The starting design was a 120-residue nanobody directed at a putative bacterial MerP, of which the target sequence may represent one domain. Both the complexes and the binding outcomes described here came from computation, not measurement. Residues are numbered sequentially along each chain, not by an antibody scheme.

Target: MKILSILLIFWLGMGEGDKDIQKTEIKTSAVCDHCKERLDKALKEVEGLKYAFLDLKTFNLKVKYDAEIISLDEIRTLVSKIGYDADDVPANPASYDKLDGCCKKGAH

Starting nanobody: QVQLQESGGGLVQPGGSLRLSCAASGSTFSVFLMGWYRQDPGKGRELVALITDDGYAQYAGSVKGRFTISRDNAKNTVYLEMSSLKPEDTAVYYCNAILEGEDGTFKLFWGQGTQVTVSS

The nanobody lay against a target helix and the loop preceding it. Its Phe32 and Leu33 in CDR1, Leu50 in CDR2, and Ile98 and Phe106 in CDR3 covered the target's Asp73, Glu74, Thr77, Leu78, Lys81 and Ile82. Binder Glu100 formed a salt bridge with target Lys81, while framework residues Tyr37, Arg45 and Trp110 reached the target loop from Glu68 to Ser71. All mutations below were in the binder.

The first step was L33I/Y56F. Leu33 had rested on the target's Glu74 and Thr77, while Tyr56 in CDR2 only grazed its Val89. The variant was predicted to bind better and became the running best. Ile33 kept just the Thr77 contact, Phe56 settled against Val89, and binder Gln58 gained a hydrogen bond to Thr77. A less polar ring may have suited the valine, but neither mutation was tested alone.

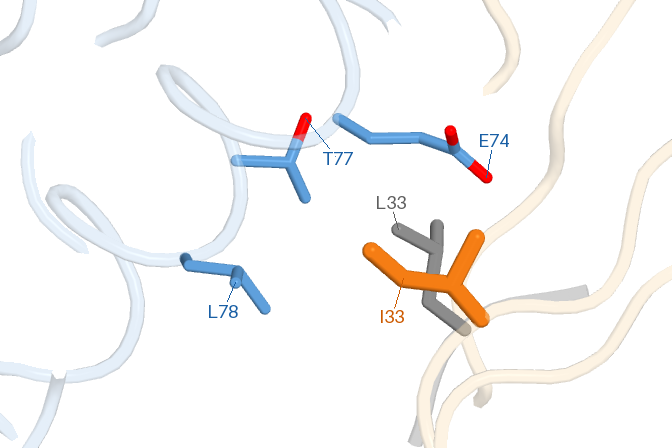
L33I near Glu74, Thr77 and Leu78, with the old side chain gray, the new one orange and target residues blue. Only one of the repeated predictions is pictured each time, with dashes for its possible hydrogen bonds; the text counts only contacts that most of the models share.

Next came L50R/F106L. Leu50 had contacted the target's Asp73 and Glu74, and Phe106 its Leu78, Lys81 and Ile82. The result was a large predicted loss, with no reliable pose. Leucine may have underfilled the ring's site, or arginine may have fitted poorly despite the nearby acids.

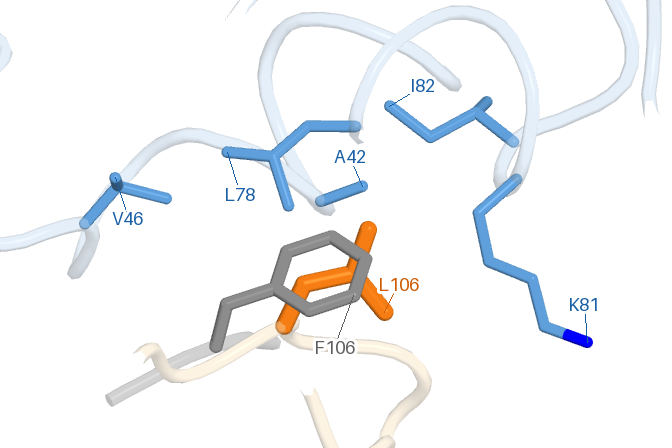
F106L with target Ala42, Val46, Leu78, Lys81 and Ile82.

F56I/F106Y changed the ring on target Val89 along with the ring on Leu78, Lys81 and Ile82. This variant scored far below the running best and could not be placed with confidence. A hydroxyl at 106 could be costly in such nonpolar surroundings, though Ile56 might have contributed.

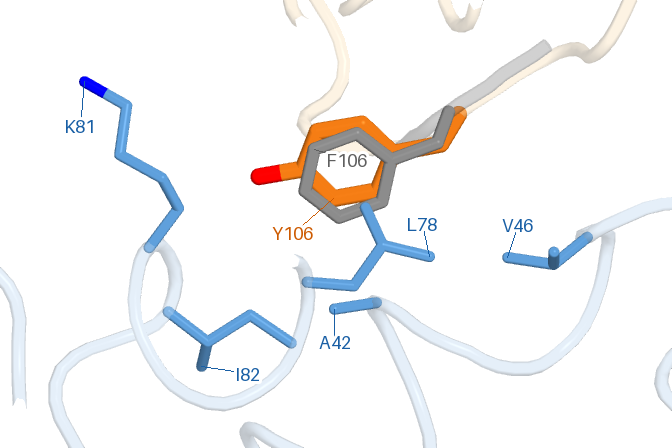
F106Y among target Ala42, Val46, Leu78, Lys81 and Ile82.

F56T alone replaced the ring touching target Val89. Predicted binding was essentially unchanged, and Phe56 stayed. Thr56 made no lasting target contact, which suggests that the Val89 contact was dispensable.

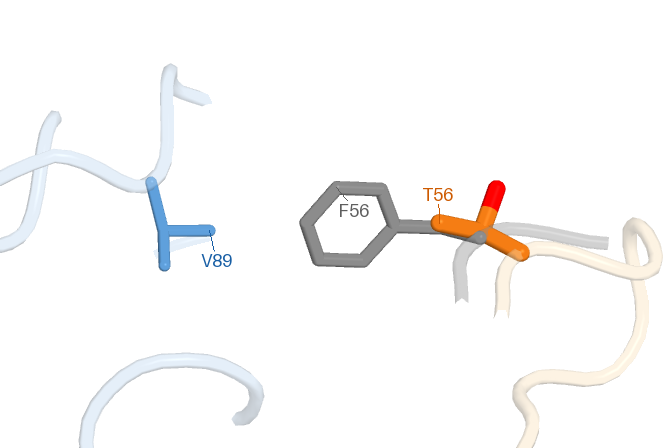
F56T beside target Val89.

T105N/F106Q altered neighbors in CDR3: Thr105, which brushed the target's Lys41 and Ala42, and Phe106, on its Leu78, Lys81 and Ile82. The modelled interaction got much weaker, and the pose became uncertain. An amide would probably be a poor substitute for a ring on that hydrophobic patch, although the effect of Asn105 was not separated.

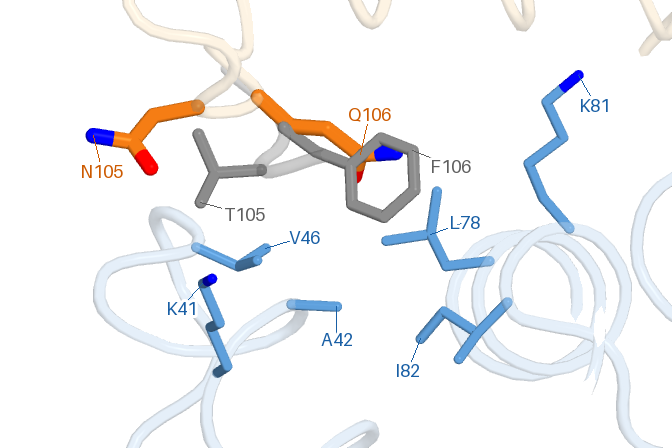
F106Q and T105N laid onto the earlier pose, near target Lys41, Ala42, Leu78, Lys81 and Ile82.

L108R replaced a CDR3 leucine lying against the target's Ile69 and Ile70. The variant was expected to be a weaker binder. Arg108 touched Glu47, hydrogen-bonded to the Ile69 backbone and formed a salt bridge with Glu74, but binder Asn96 and Ile98 lost their own contacts with Glu74. The bulky guanidinium group may have displaced as much as it added, or more.

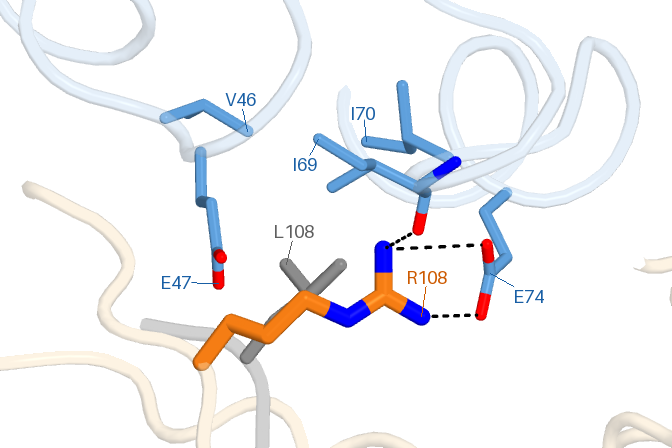
L108R with target Glu47, Ile69, Ile70 and Glu74.

T52H/T105Y enlarged two peripheral residues, Thr52 in CDR2 near target Thr77 and Thr105 near Lys41 and Ala42. A large predicted loss followed, and no dependable pose emerged. Crowding is possible, but the faint original contacts explain little.

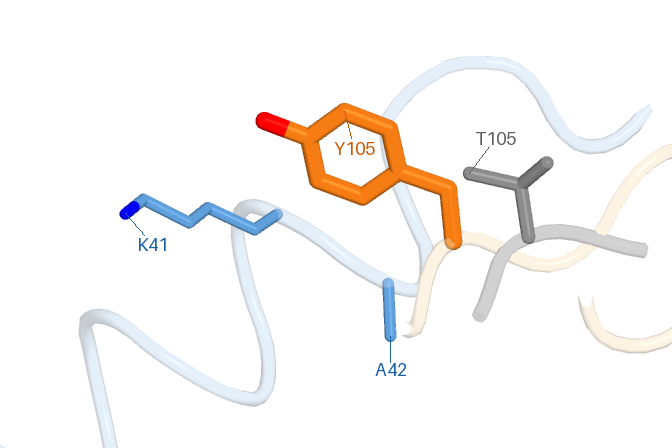
T105Y next to target Lys41 and Ala42.

L108Y put a ring where leucine had met the target's Ile69 and Ile70. It was predicted to bind far worse, with no settled placement. The space beside this loop may be too tight for a broad, rigid side chain.

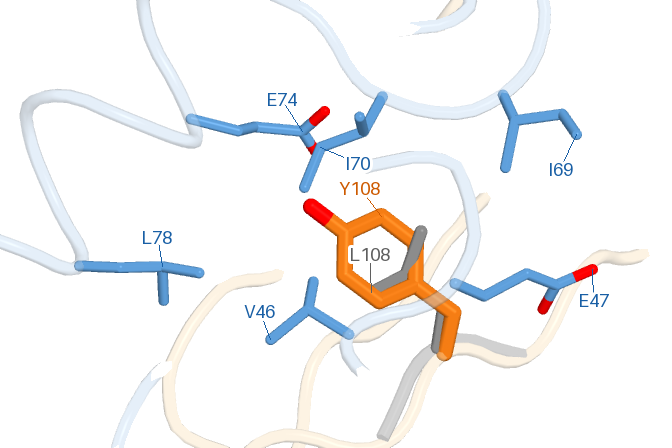
L108Y laid onto the earlier pose, with target Glu47, Ile69, Ile70 and Glu74.

In I33F/F106P, the outgoing residues had touched target Thr77 and the Leu78, Lys81 and Ile82 patch, respectively. The pair scored far below the running best and left the pose unresolved. Proline would remove the ring and constrain the CDR3 backbone, while Phe33 might crowd the helix; either could be responsible.

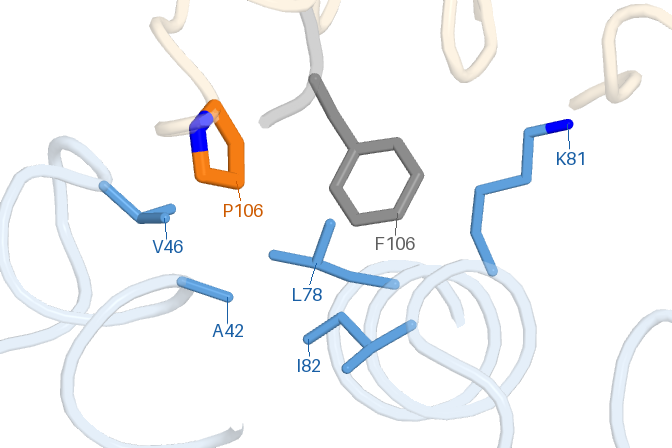
F106P with target Ala42, Val46, Leu78, Lys81 and Ile82.

T52A trimmed the threonine that only just reached target Thr77. The modelled interaction became much weaker, without a trustworthy pose. So slight a contact does not explain this; Thr52 may instead help shape CDR2.

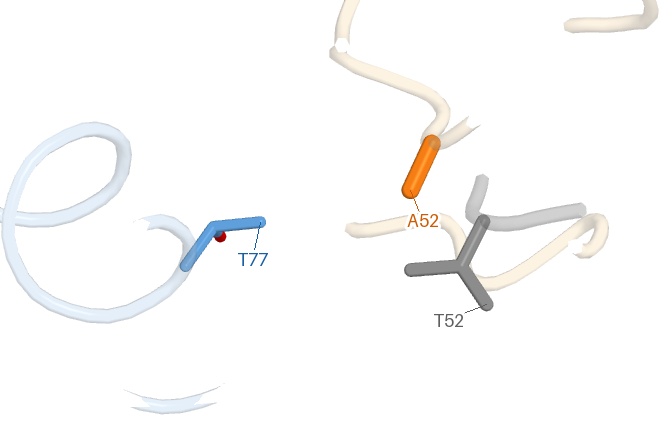
T52A near target Thr77.

F32I/I33P changed CDR1, where Phe32 had spanned the target's Thr77, Leu78 and Lys81 and Ile33 had touched Thr77. The variant was expected to be a much weaker binder. Ile32 reached only Lys81, and Pro33 stayed on Thr77. Binder Glu100 lost its salt bridge to Lys81, while Asp53 gained one. Reduced coverage of the helix or a distorted loop could account for the loss.

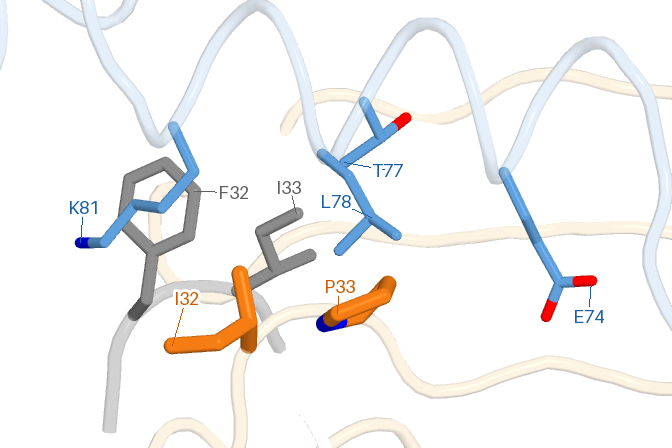
F32I and I33P against target Glu74, Thr77, Leu78 and Lys81.

L50Y replaced the leucine on the target's Asp73 and Glu74. This brought a predicted gain and a new running best. Tyr50 preserved both contacts and added hydrogen bonds to the Asp73 backbone and Thr77, while binder Tyr37 gained contacts with Glu68 and Ile69. Tyrosine probably suited this polar stretch because it offered both a packing surface and a hydroxyl.

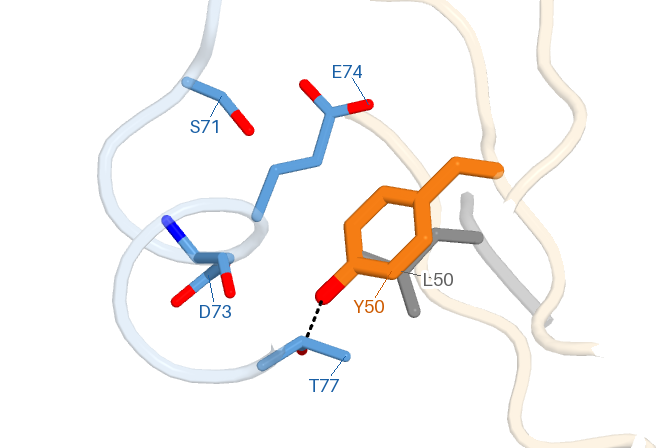
L50Y with target Ser71, Asp73, Glu74 and Thr77.

On that background, T105N/L108Y changed the threonine skimming target Lys41 and Ala42 and the leucine now touching Glu47 and Ile69. It scored far lower and gave no convincing pose. Tyr108 had done similarly alone, so it may have been sufficient to cause the loss.

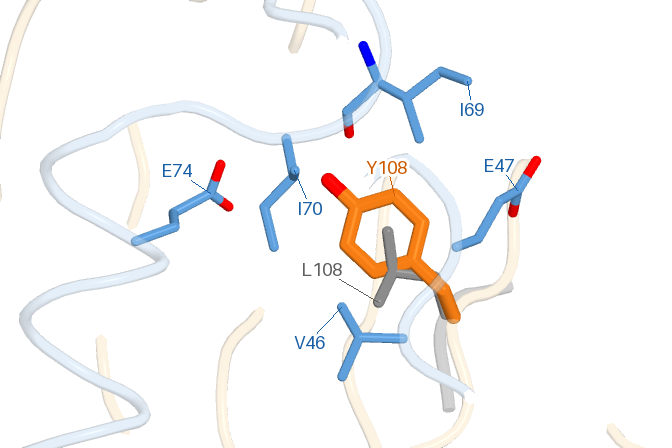
L108Y laid onto the earlier pose, beside target Glu47, Ile69, Ile70 and Glu74.

Y50N shortened the side chain that lay on target Asp73 and Glu74 and hydrogen-bonded to Asp73 and Thr77. It was predicted to bind much worse. Asn50 contacted and hydrogen-bonded to Glu74 only, and binder Phe106 lost a backbone hydrogen bond with Ala42. Polarity without the ring's reach was apparently not enough.

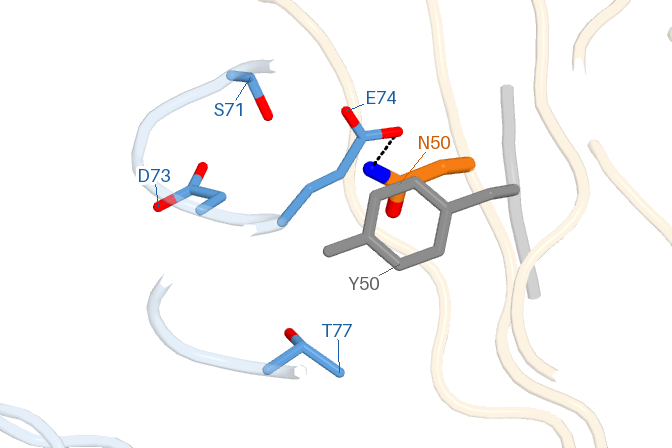
Y50N near target Ser71, Asp73, Glu74 and Thr77.

Y50D/T105L exchanged that same tyrosine, with its contacts to target Asp73, Glu74 and Thr77, and the threonine near Lys41 and Ala42. The predicted loss was large, and the binder's position was uncertain. Aspartate would be short and could repel the two target acids, although Leu105 may also have mattered.

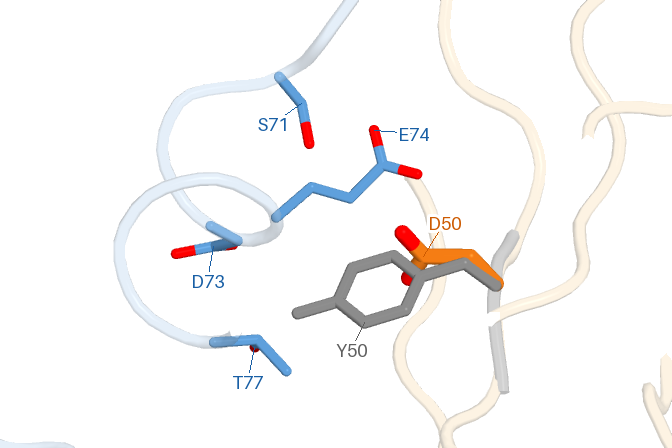
Y50D laid onto the earlier pose, with target Ser71, Asp73, Glu74 and Thr77.

I33L/L108K replaced the isoleucine on target Thr77 with the original leucine and changed the residue on Glu47 and Ile69. The variant was expected to be a stronger binder and became the running best. Leu33 touched Glu74. Lys108 lay along Ile69 and Ile70, hydrogen-bonded to the Ile69 backbone and formed a salt bridge with Glu74. Arginine had made those polar contacts too, so charge alone is no explanation. The slimmer lysine may have fitted better, but Leu33 and Tyr50 also distinguished this design from the arginine variant.

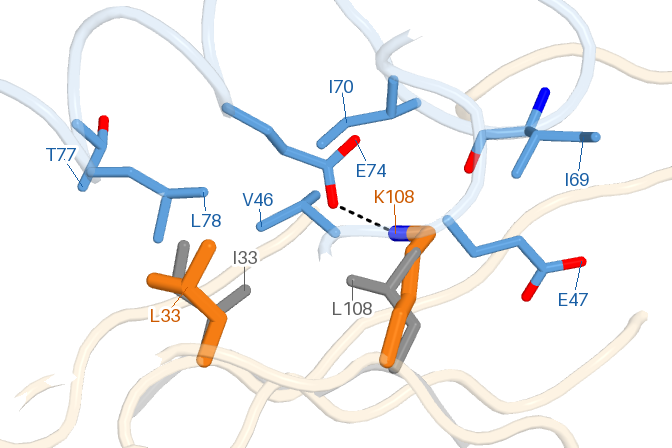
L108K and I33L with target Ile69, Ile70, Glu74 and Thr77.

Y50L/K108Q removed the tyrosine bonded to target Asp73 and Thr77 and the lysine paired with Glu74. The modelled interaction got far weaker. Leu50 touched Asp73 and Glu74 without hydrogen bonds, and Gln108 only bonded to the Glu47 backbone. Losing the hydroxyl's bonds and the salt bridge probably both cost something, though their shares are unknown.

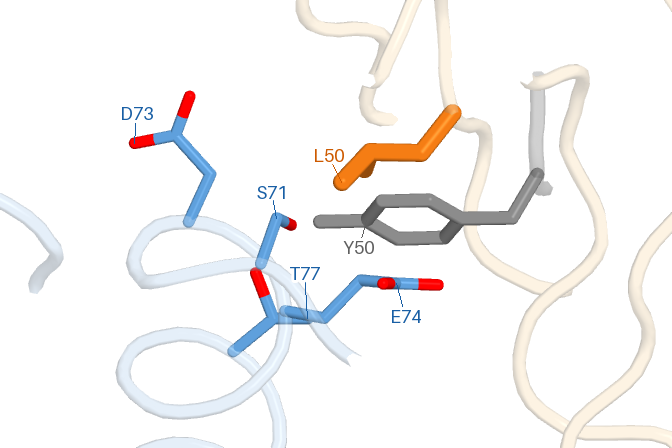
Y50L beside target Ser71, Asp73, Glu74 and Thr77.

The best design overall came from the I33L/L108K step and differed from the start by L50Y/Y56F/L108K. It was predicted to bind far better than the starting nanobody, with a confidently modelled interface.

Final nanobody: QVQLQESGGGLVQPGGSLRLSCAASGSTFSVFLMGWYRQDPGKGRELVAYITDDGFAQYAGSVKGRFTISRDNAKNTVYLEMSSLKPEDTAVYYCNAILEGEDGTFKKFWGQGTQVTVSS

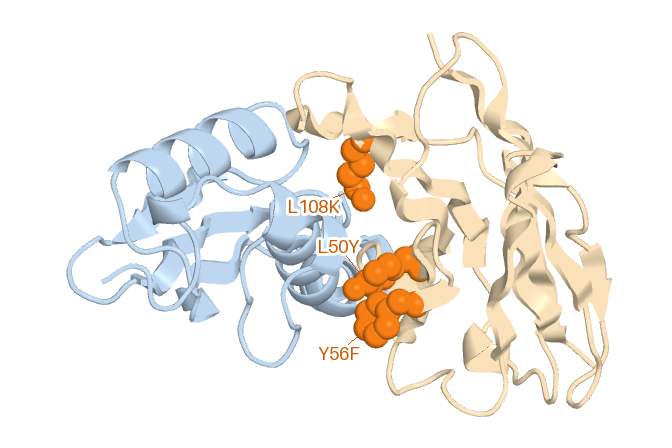
The final complex, with the target pale blue, the binder pale orange and side chains differing from the start as orange spheres.

For this target, the predictions favor covering Leu78, Lys81 and Ile82 with nonpolar rings, supplied by binder Phe32 and Phe106, with Glu100 pairing with Lys81. Every variant lacking either ring fared much worse, though each carried a second mutation. The clearest preference is for tyrosine at binder position 50, spanning target Asp73, Glu74 and Thr77. At 108, the favored design has a slender lysine that follows target Ile69 and Ile70 and reaches Glu74, while framework Tyr37, Arg45 and Trp110 hold the same loop. Leucine or isoleucine serves at 33, and 56 appears not to need a ring. The predictions argue against short polar residues at 50, tyrosine or arginine at 108, and replacing Thr52. Thr105 is also safest retained, although it was never changed alone.